A binder for this site on thiamine-phosphate synthase from Marinilabiliaceae has to cover exposed hydrophobic side chains while accommodating the acids, amides and backbone groups around them. Burying the first kind is generally favorable, but burying the others costs energy unless new partners replace their water. All structures and binding outcomes here come from prediction, not experiment.

Target sequence: MKKKSIARLHFITSPSPQGYLDQIQSVVFGGANWVQLRMKDEAIEEIEKTAVQALSFCMDNGTTFIMNDHVEIAAKIGADGVHLGKNDISPDQAREILGPQAIIGGTANTFDDIERLVSMGVDYIGLGPFRFTETKKNLSPVLGIESYNSIVSKCKEKGITIPIIAIGGLIADDLQDLFSSGVHGVAVSSFITKQEQPGAATLELLQKIGKYSSANWTKFH

Starting binder sequence: MSSNTKLIKFAIEIIELYIKLLKEGKGNLTNKKLQRLAKRIINLAKQVSGDKYKDPIEEQYEAAKNAKTDEEKIAILEKLKEILEKLLKE

Structure prediction before any mutation:
Amino acid sequence: MKKKSIARLHFITSPSPQGYLDQIQSVVFGGANWVQLRMKDEAIEEIEKTAVQALSFCMDNGTTFIMNDHVEIAAKIGADGVHLGKNDISPDQAREILGPQAIIGGTANTFDDIERLVSMGVDYIGLGPFRFTETKKNLSPVLGIESYNSIVSKCKEKGITIPIIAIGGLIADDLQDLFSSGVHGVAVSSFITKQEQPGAATLELLQKIGKYSSANWTKFH
Amino acid sequence: MSSNTKLIKFAIEIIELYIKLLKEGKGNLTNKKLQRLAKRIINLAKQVSGDKYKDPIEEQYEAAKNAKTDEEKIAILEKLKEILEKLLKE
Repeated sequence: MKKKSIARLHFITSPSPQGYLDQIQSVVFGGANWVQLRMKDEAIEEIEKTAVQALSFCMDNGTTFIMNDHVEIAAKIGADGVHLGKNDISPDQAREILGPQAIIGGTANTFDDIERLVSMGVDYIGLGPFRFTETKKNLSPVLGIESYNSIVSKCKEKGITIPIIAIGGLIADDLQDLFSSGVHGVAVSSFITKQEQPGAATLELLQKIGKYSSANWTKFH
Repeated sequence: MSSNTKLIKFAIEIIELYIKLLKEGKGNLTNKKLQRLAKRIINLAKQVSGDKYKDPIEEQYEAAKNAKTDEEKIAILEKLKEILEKLLKE
């Protein structure tokens, strides 16, 4: 059985007036095929309740559903995988719980972090932060585009082919430079959730991603 | 607003944006993406009105498979929007 491919756009939920499930529904209609449920500072019972509803919707729509942490919930409900930060359970321990078919992503801030995550068997790497974010105490240096160019180049030199997803404060104007650096994709959260129409914002972002990531640009003017 | 009403409005929003982009020559709506949208609308219509609109939506799903031009894709999108608007009145 084959694992699902790693998407080029990772939508990550954030607090918003729409609520978490509405965010997911809107972005899926906008064309997102990969969502990560991240519910900061919420009760575990509300996280599980929301995850069950979101997973059901994503399954009906062929959308990959990832939990931010909460490996035991992911195992219980049958989520497609998890994304793990540095303070979460290690990827190899999460693999023991979730099995060989689950998608496991890990957060990296440096090339050394990437090498460590690769040795632990992750399926993709979230590399950041690209830009400072207000919602997290920033103990890691902001990378910026020069660090992405350097780190991705080192990965190629060392034969590391695991998909790298840029994360941290991304906006649409960042995408051209990021895809030119060689990242596989991008993760966005508040840029989409702050929009009046998150589904429409997702569609427009996916159009840009298609342009910057592929030689299959088939439509012209 | 009901859960189904929100989903119908999301779908209409996306259809209107695709029609705009295609008319401006900026669309990259593949036949597969259009088929996926039609399938999502089939699922939504089942929740609202059972199989009442299944056949007309499936007709658009099949038309999307063979669409050759942006004009054909716009026509498909407009028919899907029309069905969604009827669902809002259900």

The 90-residue minibinder lays its first helix across target F29 and L203, while its second helix reaches target D60 and N61. Each design is compared with the baseline, the best sequence so far.

The substitutions L7A and F10M, both in the first helix, put the design far behind in the prediction. Binder L7 and F10 normally share target Q25 and F29, with L7 also reaching F57 and F10 reaching S26. The variant has no reliable bound arrangement. Lost hydrophobic coverage is a likely cause, though neither substitution can be blamed alone.

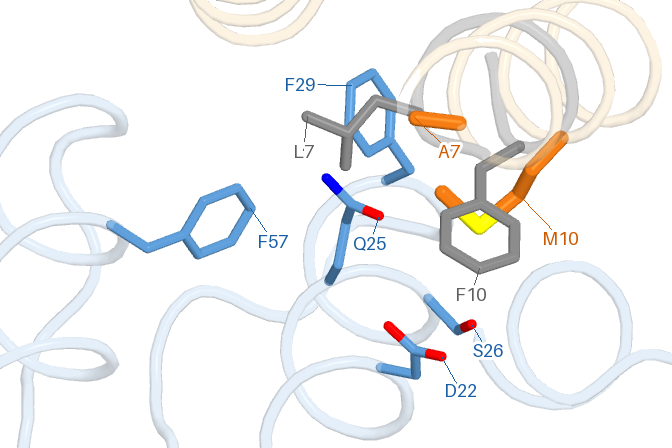
L7A and F10M near target Q25, F29 and F57, with old side chains gray, new ones orange and target residues blue. Dashes in these pictures mark polar contacts in a single prediction; the description keeps to bonds found in a majority of the models.

With R40F in the second helix, computed binding goes down sharply. Binder R40 lies against target F29 and hydrogen-bonds to N61, whereas the variant cannot be placed with confidence. Phenylalanine offers nonpolar surface but no side-chain hydrogen bond, suggesting that the polar end of arginine matters.

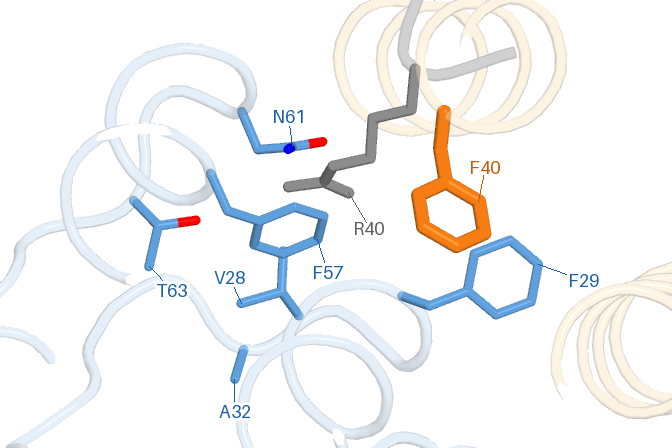
R40F beside target F29, N61 and T63.

Y18L, in the first helix, leaves the prediction about level. Leucine rests on target L203 as tyrosine does, so the aromatic ring seems dispensable. Binder R40 also gains a hydrogen bond to target N33, but the baseline stands.

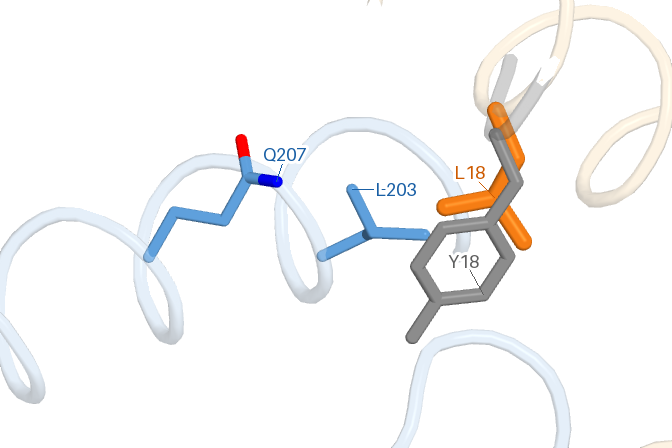
Y18L beside target L203 and Q207.

When G25L and N28K alter the loop between these helices, the modelled interface deteriorates. Binder position 25 makes no lasting contact in either form. Binder K28 turns a glancing contact with target Q207 into a backbone hydrogen bond, binder L21 also meets Q207, and binder R36 bonds to target N33. These gains do not explain the decline, and the pair is dropped.

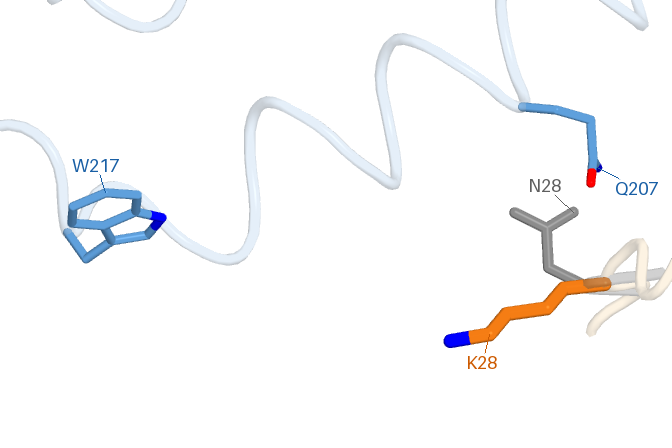
N28K with target Q207 and W217.

K33D, in the second helix, comes out far ahead in the prediction and enters the baseline. Neither side chain holds a steady contact with the target, yet binder L17 now reaches target E204, and binder N28 makes a backbone hydrogen bond to target Q207. The charge reversal may act indirectly, perhaps by changing how the helix and preceding loop settle.

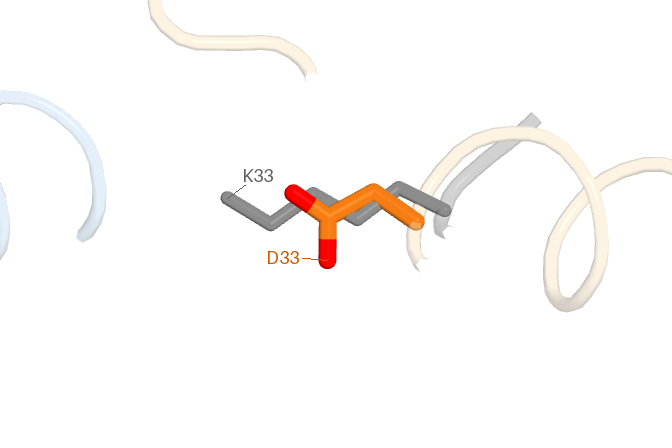
K33D on the binder, with no target residue near enough to draw.

Computed binding goes down with L17I in the first helix, so leucine stays. Isoleucine keeps the contacts with target A200 and L203 but loses E204. The isomers branch at different points, which suggests that shape matters here as well as hydrophobicity.

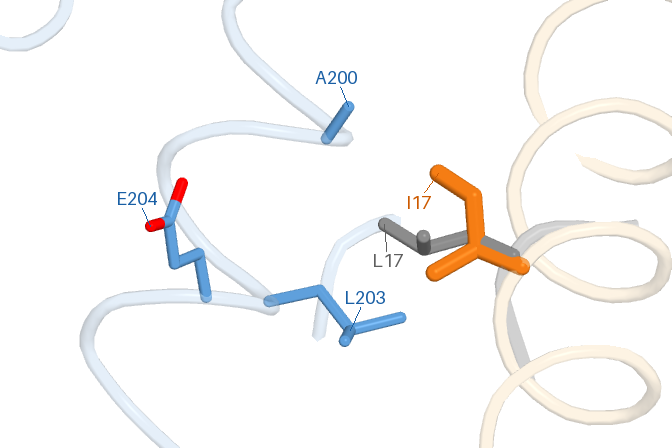
L17I with target A200, L203 and E204.

S3R, near the start of the first helix, improves the modelled interface and is carried forward. Serine has no stable partner, but arginine lies against target L21, forms a salt bridge with D22 and hydrogen-bonds to Q25. Its length and positive charge appear to extend the interface over this acidic edge.

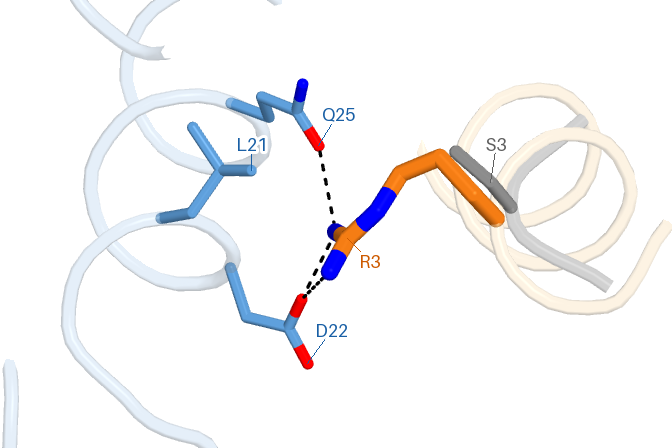
S3R with target L21, D22 and Q25.

The design carrying Y18K falls far behind in the prediction. Binder Y18 covers target L203, and with lysine no dependable complex emerges. Since leucine is tolerated here, the likely difficulty is placing a charge against a nonpolar patch.

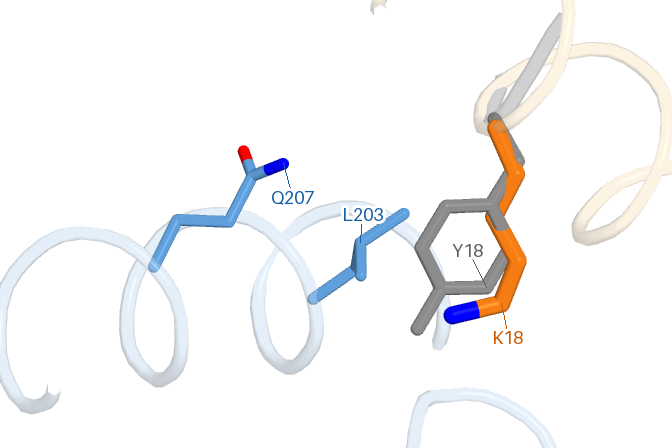
Y18K near target L203 and Q207.

Together, R40I and N43Y in the second helix send computed binding steeply down. In the baseline, binder R40 hydrogen-bonds to the target backbone at V28 and N61, and binder N43 does so at D60. The variant's placement is uncertain. As with R40F, removing donors suited to backbone carbonyls is a plausible cause, although the two substitutions are not separated.

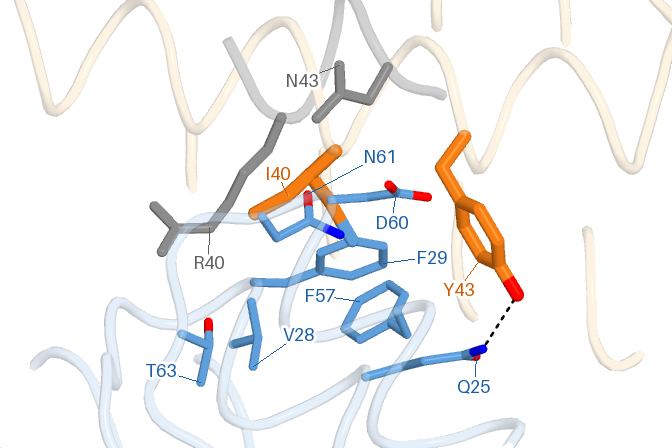
R40I and N43Y near target V28, F29, D60 and N61.

With L7F in the first helix and R36D in the second, the modelled interface deteriorates greatly. Binder F7 touches target D22 and Q25, giving up leucine's contacts with F29 and F57, and binder F10 also loses Q25 and F29. Binder D36 lacks arginine's faint contact with target N33. The larger ring may disturb the packing despite some gains along the second helix, but the added acid could also contribute.

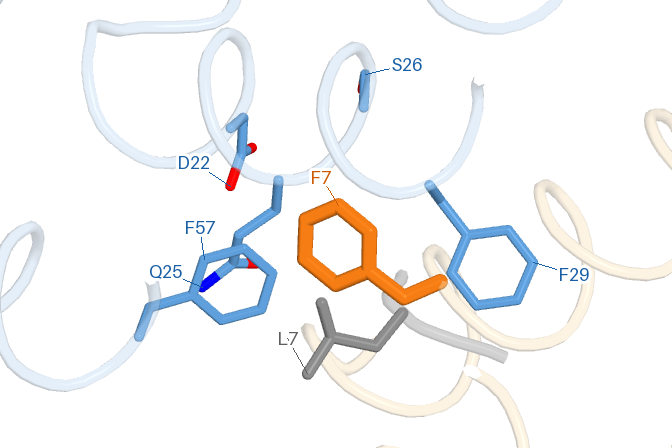
L7F among target D22, Q25, F29 and F57.

G27S in the loop and R36Q in the second helix come out ahead in the prediction, and both join the baseline. Binder position 27 still only grazes target Q207, while Q36 makes a hydrogen bond to target N33. Binder R40 adds bonds to target T63 and the A32 backbone, and binder N43 adds one to target N61. This richer polar network may explain the gain, which belongs to the pair.

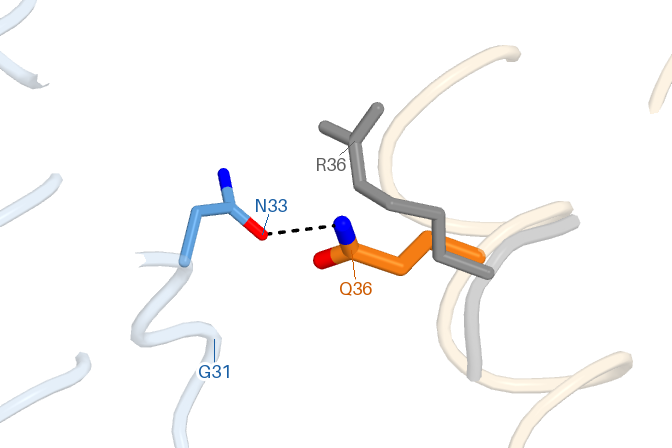
R36Q beside target G31 and N33.

K6R, in the first helix, lowers computed binding by a large margin. Arginine preserves lysine's salt bridge with target D22, but binder R3 loses its own bridge to that acid, its contact with target L21 and its hydrogen bond to Q25. Two bulky guanidinium groups one turn apart may compete for the same carboxylate, so even a conservative substitution can cost a neighbor its partners.

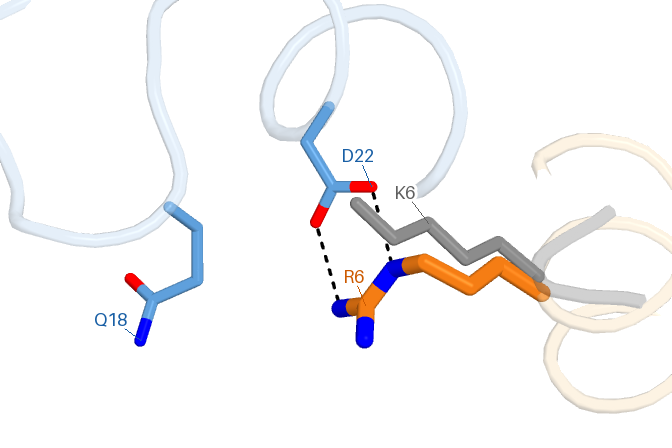
K6R with target Q18 and D22.

The modelled interface deteriorates severely with I14Y in the first helix. Binder I14 sits among target F29, G30, G199 and L203, where the glycines allow a close approach. Tyrosine trades G199 for G31, and binder K6 and F10 lose their packing against target D22. The ring is probably too large to let the helix lie as before.

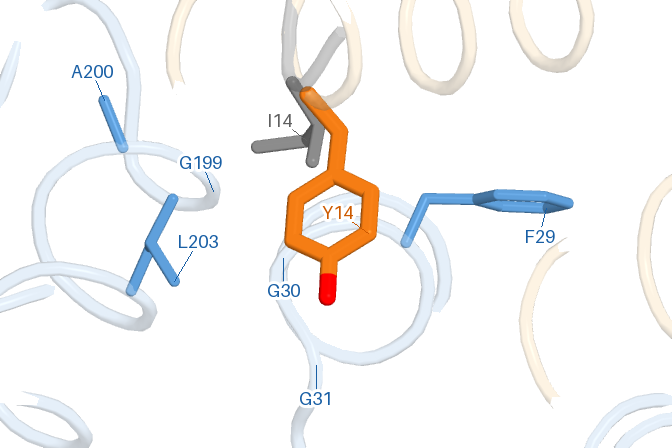
I14Y among target F29, G30, G31, G199 and L203.

I14V leaves computed binding essentially unchanged, and isoleucine is retained. Valine keeps target F29, G30 and G199 but misses L203. Elsewhere, binder F10 loses target F29 while binder L17 gains target E204. The position appears to accept slight trimming more readily than added bulk.

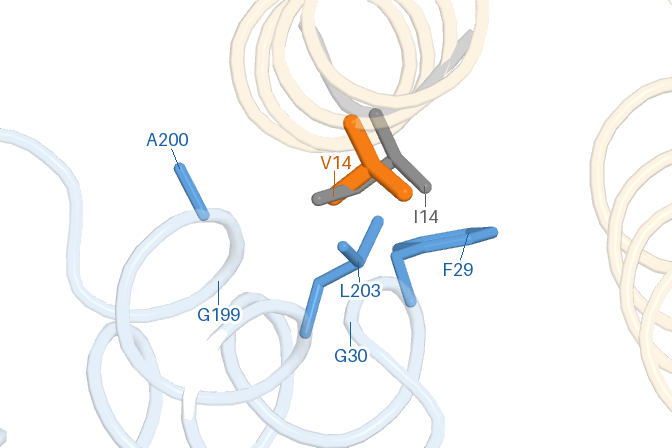
I14V among target F29, G30, G199 and L203.

For E13V, also in the first helix, the prediction holds about steady and the baseline is kept. Glutamate both touches and hydrogen-bonds to target Q197, while valine only touches it. That bond seems to add little, perhaps because water can serve as well.

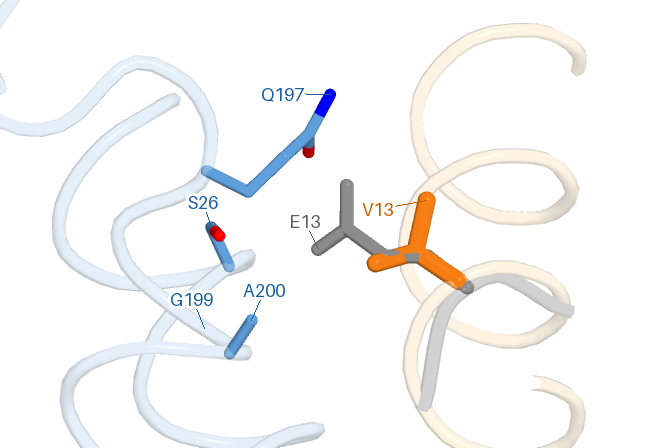
E13V near target S26, Q197 and A200.

Combining N4P in the first helix with L37Y in the second puts the design far behind in the prediction. Binder position 4 has no steady target contact either way, and Y37 presses on target F29, which leucine merely brushes. However, binder K6 and F10 lose packing on target D22, and binder I14 loses target L203. Proline could alter the start of the helix, or tyrosine could crowd the interface.

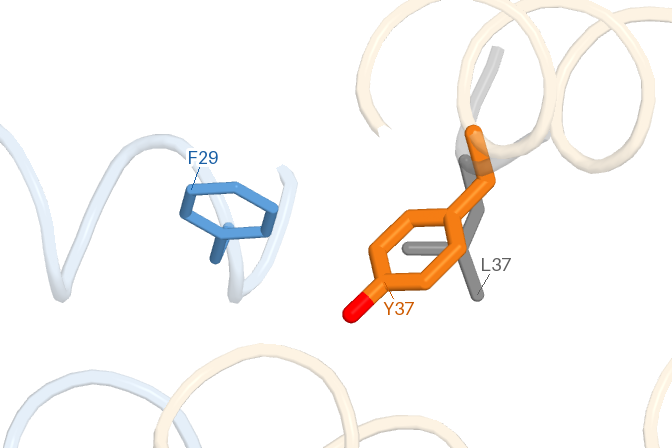
L37Y beside target F29.

The best design carries S3R, G27S, K33D and R36Q. It comes out far ahead of the start in the prediction, with a confidently modelled interface.

Its sequence: MSRNTKLIKFAIEIIELYIKLLKEGKSNLTNKDLQQLAKRIINLAKQVSGDKYKDPIEEQYEAAKNAKTDEEKIAILEKLKEILEKLLKE

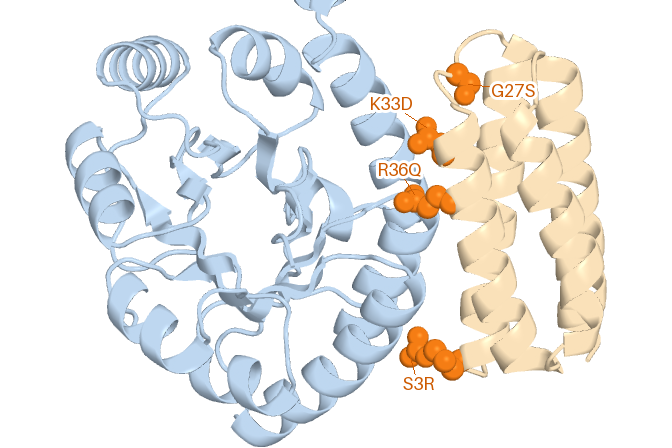
The final complex, with the target pale blue, the binder pale orange and side chains that differ from the start as orange spheres.

Against this target, the predictions favor a hydrophobic stripe of binder L7, F10, A11, I14, L17 and Y18, running from target F57 and F29 to L203. Position 14 suits isoleucine or valine, position 17 prefers leucine to isoleucine, and position 18 accepts tyrosine or leucine. Polar groups border the stripe: binder R3 and K6 pair with target D22, while binder Q36, R40 and N43 hydrogen-bond around target N33 and N61. Aspartate is favored over lysine at binder position 33, despite making no steady contact. The predictions argue against a large ring at binder position 14, lysine at 18, a nonpolar replacement for R40, and arginine at 6 alongside R3.